# Nanobody mutations against a bacterial N-acetyltransferase

Target sequence: MSSDEITITNNPEKGRYETTVDGKLALLEYRDAGGQRYYTHTEVPPALEGRGIGSRLACAALDEAQAQQLSIVPLCPFVRSYIDRHPEYKPLVKF

Starting nanobody: QVQLVESGGGLVQAGGSLRLSCTASGRTSDIRIMAWFRQAPGKERDRVSAIFEGGTLIWYHDSVKGRFTISRDNAKNTVYLQMNSLKPEDTAVYYCAALAVLDLRELLLKEYWGQGTQVTVSS

The site spanned target strands (including R31, Y38, T40 and P74), the loop residue L75, helical R80 and K90, and the tail from V93 to the terminal F95. In the starting nanobody, CDR1, CDR2 and framework residues surrounded F95, CDR2 also met R80, and CDR3 lay against the strands and L75.

All structures and binding changes were computed, and none was tested experimentally. Each trial was compared with the template, the best design up to that point. Both chains are numbered sequentially, without an antibody numbering scheme, and mutations always refer to the nanobody.

## Trial 1: I33Y + L107I

I33 in CDR1 rested on target F95, and L107 in CDR3 on target Y38. The pair was predicted to be neutral and was not kept. Y33 still met F95 and I107 added target R31 and A33, but nanobody A35 and F37 lost F95, so gains and losses may have cancelled.

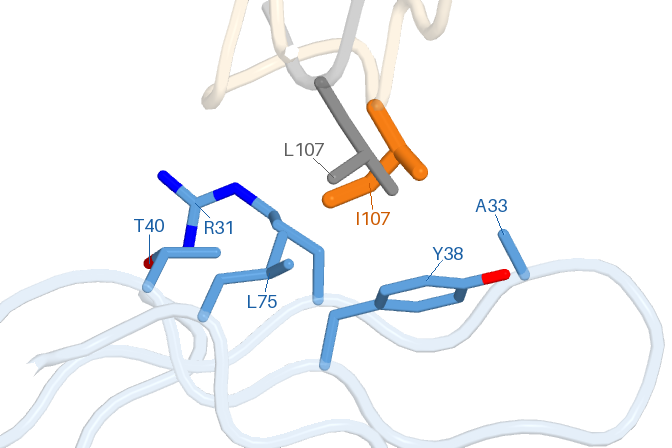
L107I beside target R31, A33 and Y38, with the old side chain gray, the new one orange and target residues blue. Only one of the repeated predictions is pictured each time, with dashes for its possible hydrogen bonds; some don't hold up in repeat predictions, and the text doesn't count them.

## Trial 2: A50K + L57D + L107F

In CDR2, A50 touched target F95 and L57 lay against R80, K90 and V93, while L107 met Y38. Predicted binding was reduced. The complex could not be modelled with confidence, though placing two charges at nonpolar contacts was a plausible cost.

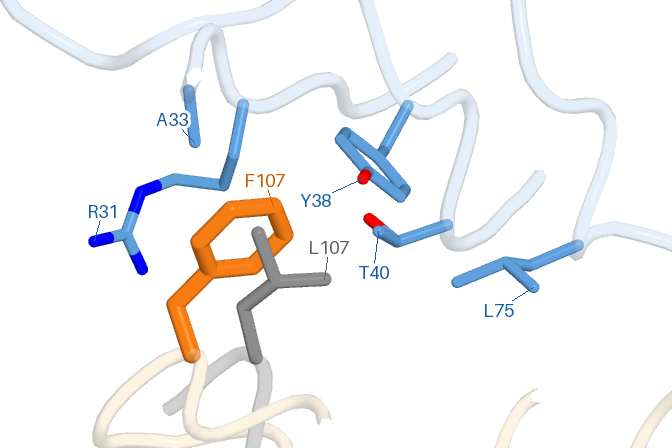
L107F with target R31, Y38 and L75.

## Trial 3: E53R + L109F

E53 in CDR2 formed a salt bridge and a backbone hydrogen bond with target R80, and L109 in CDR3 touched Y38. The variant ranked worse and gave no reliable binding geometry. An arginine facing R80 might have been repelled, but L109F could also have contributed.

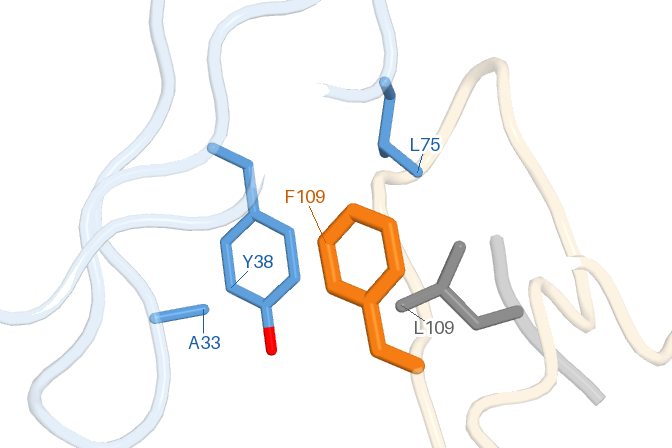
L109F with target A33, Y38 and L75.

## Trial 4: R32V + I58T

R32 in CDR1 only grazed target L75, and I58 in CDR2 had no consistent contact. Predicted binding improved, and this became the template. V32 settled against L75, while T58 stayed out of the interface. A compact nonpolar side chain probably suited that leucine better than a long charged one, although the mutations were not separated.

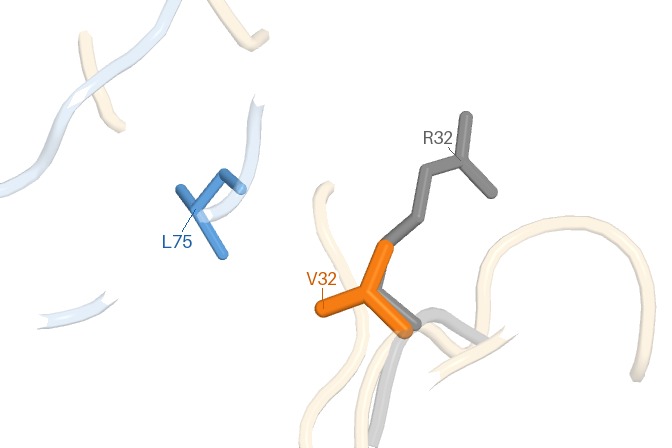
R32V next to target L75.

## Trial 5: I33V + F52L

I33 touched target F95, and F52 in CDR2 covered P74, R80 and V93. The result was a predicted loss. V33 hardly reached F95, L52 traded V93 for F95, and nanobody A35 and F37 lost F95. The smaller side chains probably enclosed the target's tail less well.

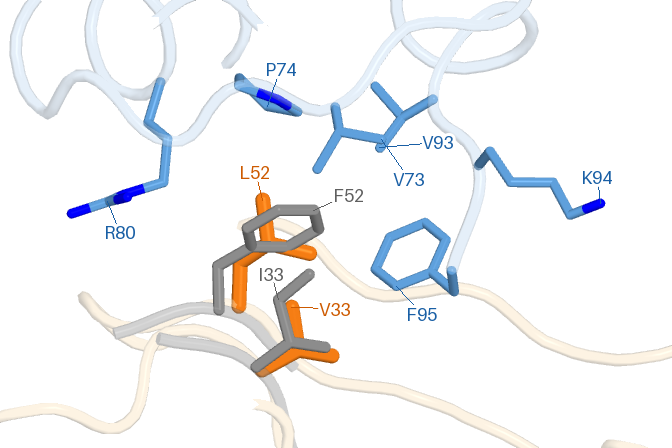
F52L and I33V with target P74, R80, V93 and F95.

## Trial 6: V32K + D103S

V32 sat on target L75, while D103 in CDR3 made no lasting contact. This design was predicted to bind more weakly. K32 still reached L75 and S103 made no contact, so the contacts did not explain the drop. A charge beside the leucine may have been unfavorable, consistent with trial 4.

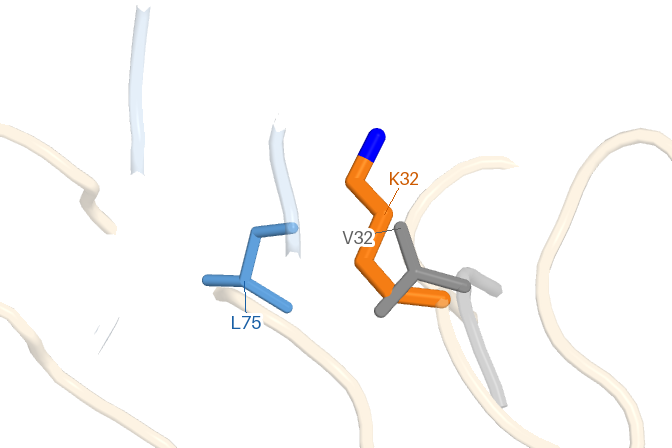
V32K next to target L75.

## Trial 7: A35G + L57Q

A35 in CDR1 touched target F95, and L57 lay along R80 and K90. Predicted binding was greatly reduced. G35 lost F95, and Q57 kept only R80. Both mutations removed nonpolar surface, the likely cost: even a methyl group can help enclose a ring, and leucine can cover the aliphatic stems of arginine and lysine.

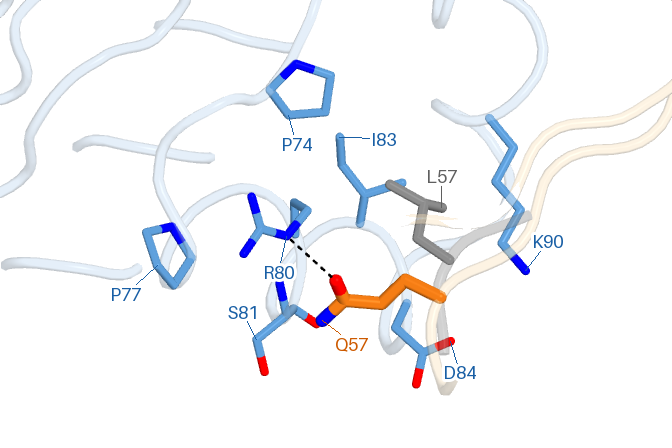
L57Q with target R80, I83 and K90.

## Trial 8: G54P + L107M + K110A

L107 contacted target R31 and Y38, whereas G54 in CDR2 and K110 in CDR3 had no regular partner. The combination gave a predicted gain and became the template. M107 added T40 and L75, although nanobody L57 lost R80. Flexible methionine may have fitted the strand surface better. P54 and A110 remained out of contact, but indirect effects, such as proline stiffening CDR2, were possible.

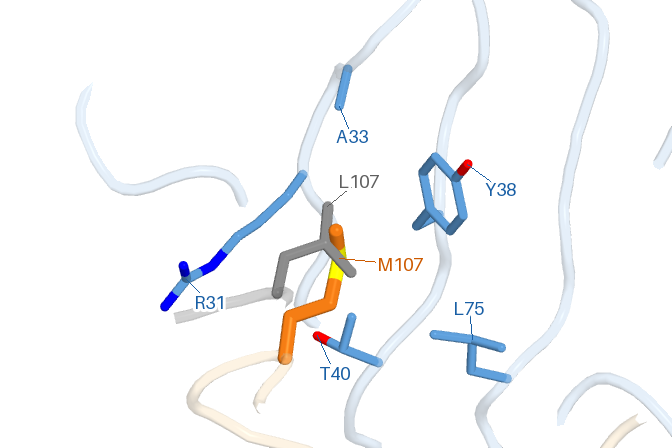
L107M with target R31, Y38, T40 and L75.

## Trial 9: E53D + L102I

E53 paired with target R80, and L102 in CDR3 had no stable contact. The variant ranked better and was adopted as the template. D53 kept both the salt bridge and the backbone hydrogen bond, and I102 gained no partner. The contacts left the gain unexplained, though a shorter acid might have held R80 with less loss of flexibility.

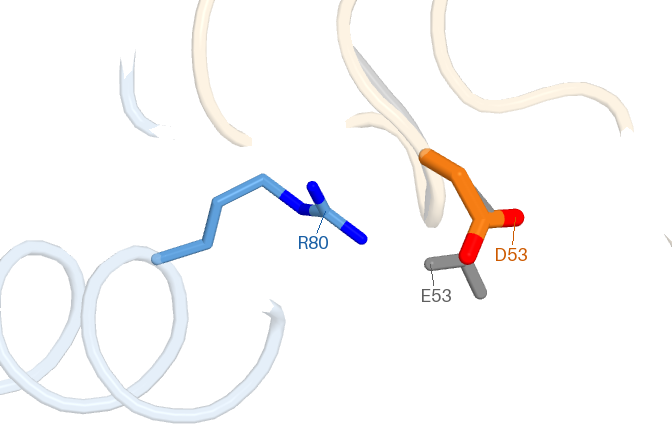
E53D beside target R80.

## Trial 10: V32I + W59Y

V32 touched target L75, and W59 in CDR2 lay on K94 and F95. Predicted binding was essentially unchanged, and the template stayed. Both new residues kept those partners, nanobody L99 gained F95, and D53 lost its salt bridge to R80. Keeping one residue aliphatic and the other aromatic appeared to be tolerated.

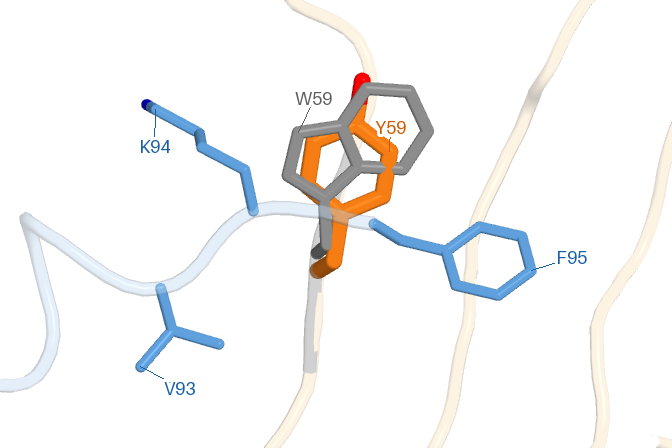
W59Y with target V93, K94 and F95.

## Trial 11: W59Y + L104Y

W59 covered target K94 and F95, and L104 in CDR3 sat against T40 and L75. The pair was predicted to be deleterious. Y59 kept its partners, and Y104 even added P77. Since W59Y had been part of a neutral pair, L104Y was the likelier cause, perhaps because its bulky, polar-tipped ring fitted less well than leucine.

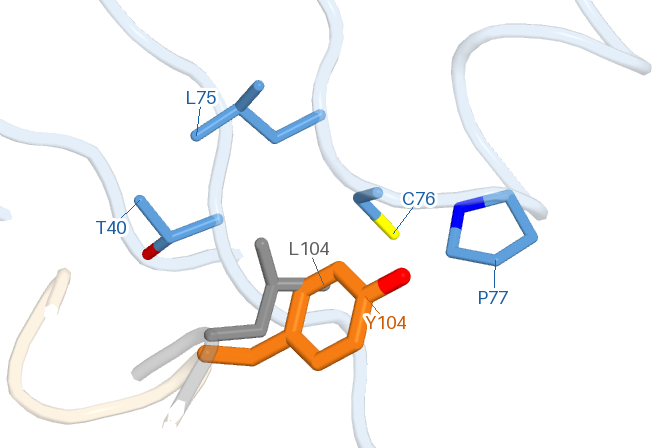
L104Y with target T40, L75 and P77.

## Trial 12: I33S + L104T

I33 met target F95, and L104 met T40 and L75. A large predicted loss followed. S33, A35 and F37 all lacked contact with F95. T104 touched T40 and hydrogen-bonded to its backbone, but both it and V32 lost L75. One hydrogen bond probably could not offset weaker packing at two hydrophobic patches.

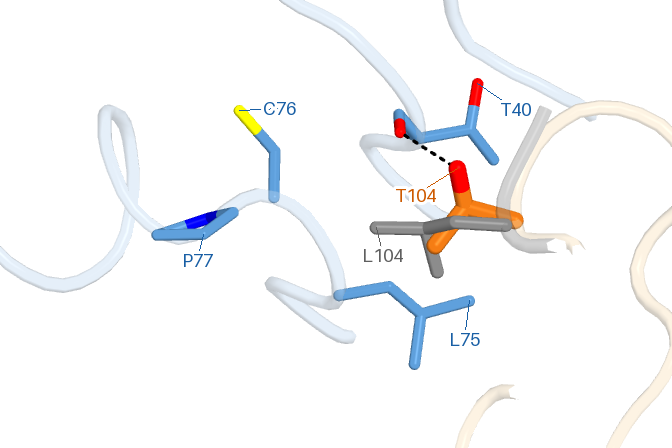
L104T with target T40 and L75.

## Trial 13: F52L + L57F + L104S

F52 contacted target V73, P74, R80 and V93; L57 met R80, I83 and K90; and L104 met T40 and L75. The design ranked far worse. L52 lost V73 and V93, F57 exchanged R80 for V93, and S104 fell out of contact. Nanobody W59 also left the tail, and R105 lost a salt bridge to target E43. Shrinking residues 52 and 104 probably left gaps, although no single mutation could be blamed.

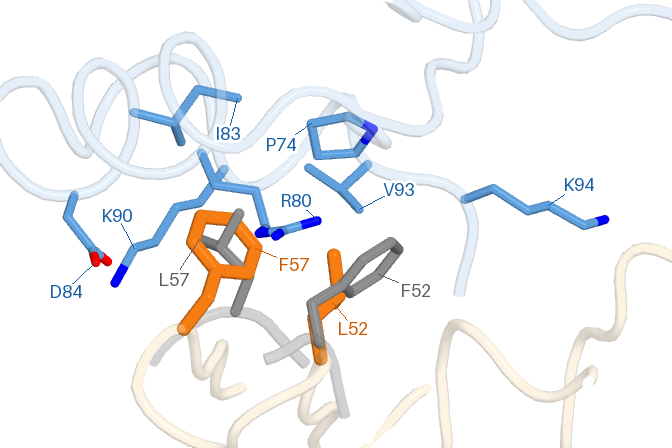
L57F and F52L with target P74, R80, I83, K90 and V93.

## Trial 14: W59Q + L104H

W59 rested on target K94 and F95, and L104 on T40 and L75. The variant was predicted to bind much more weakly. Q59 shifted to V93, hydrogen-bonding to its backbone, and H104 retained only a hydrogen bond to the T40 backbone. Polar contacts again seemed a poor substitute for covering F95 and L75.

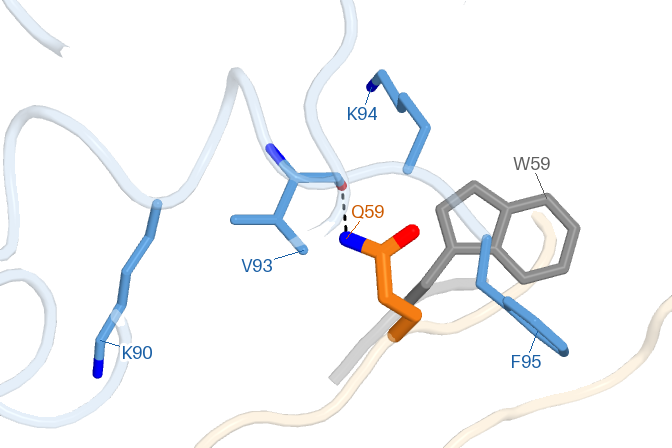
W59Q with target V93, K94 and F95.

## Trial 15: D53S + L57V

D53 held target R80, and L57 touched R80, I83 and K90. Predicted binding was reduced. S53 kept the backbone hydrogen bond but not the salt bridge, and V57 exchanged K90 for V93. In CDR3, R105 lost target E43 and M107 lost L75. New backbone hydrogen bonds from CDR2 to R80 and D84 apparently did not make up for the missing charge pairs and packing.

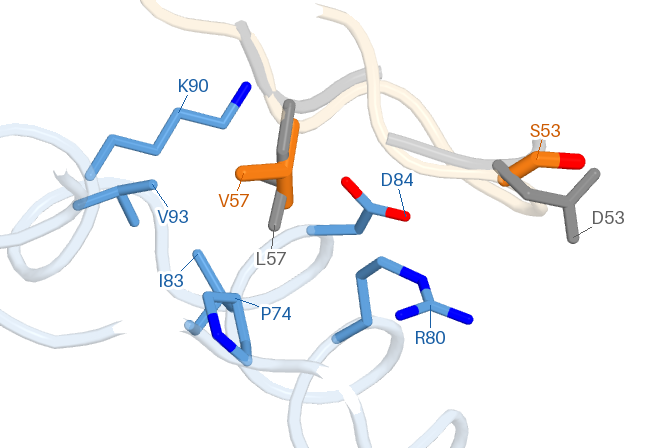
L57V and D53S with target R80, I83, K90 and V93.

## Trial 16: F52Y + R105F + L109M

F52 covered target V73, P74, R80 and V93. R105 in CDR3 formed salt bridges with E29 and E43, a backbone hydrogen bond with R31 and a contact with H41, while L109 only brushed L75. The combination was predicted to be strongly deleterious. F105 merely grazed R31, and M109 stayed marginal. Y52 lost V73 but reached F95 and hydrogen-bonded to the K94 backbone, while nanobody I33, A35 and F37 lost F95. The broken salt bridges and rearranged tail were both plausible causes.

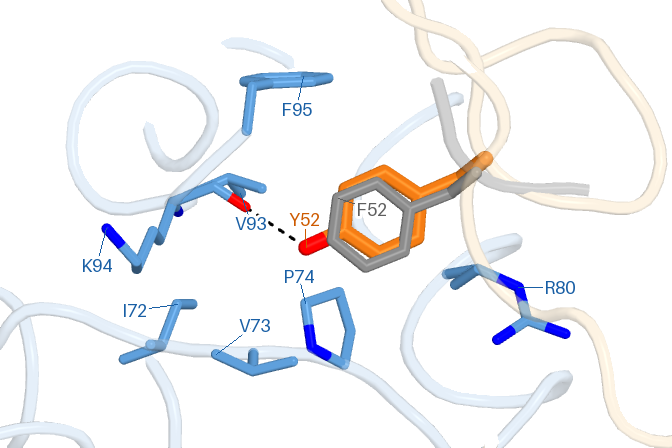
F52Y with target V73, P74, R80, K94 and F95.

## Final design

The best design came from trial 9 and carried R32V + E53D + G54P + I58T + L102I + L107M + K110A. It was predicted to bind far more tightly than the starting nanobody, with a confidently modelled interface.

Final sequence: QVQLVESGGGLVQAGGSLRLSCTASGRTSDIVIMAWFRQAPGKERDRVSAIFDPGTLTWYHDSVKGRFTISRDNAKNTVYLQMNSLKPEDTAVYYCAALAVIDLREMLLAEYWGQGTQVTVSS

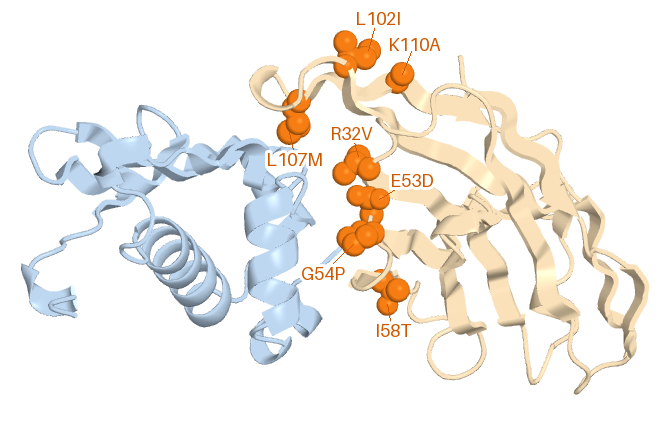
The whole final complex, with the target pale blue, the nanobody pale orange and side chains that differ from the start as orange spheres.

## What this target wants from a binder

The predictions favored hydrophobic cover for two target residues. F95 was enclosed by nanobody I33, A35, F37, R47, A50 and W59, with an aromatic ring preferred at 59. L75 was covered by a branched aliphatic residue at 32, leucine at 104 and methionine at 107. Nearby, F52 and L57 supplied nonpolar packing around target R80.

Complementary charges completed the modelled interface: nanobody D53 with target R80, R105 with E29 and E43, and E106 with R31. Nanobody T56 also hydrogen-bonded to target D84.

The predictions argued against shrinking the residues around F95, putting a positive charge at 32, removing the charges at 53 or 105, and replacing F52, L57 or L104, even when a hydrogen bond was gained. Because every trial combined mutations, these preferences for single positions remain inferences.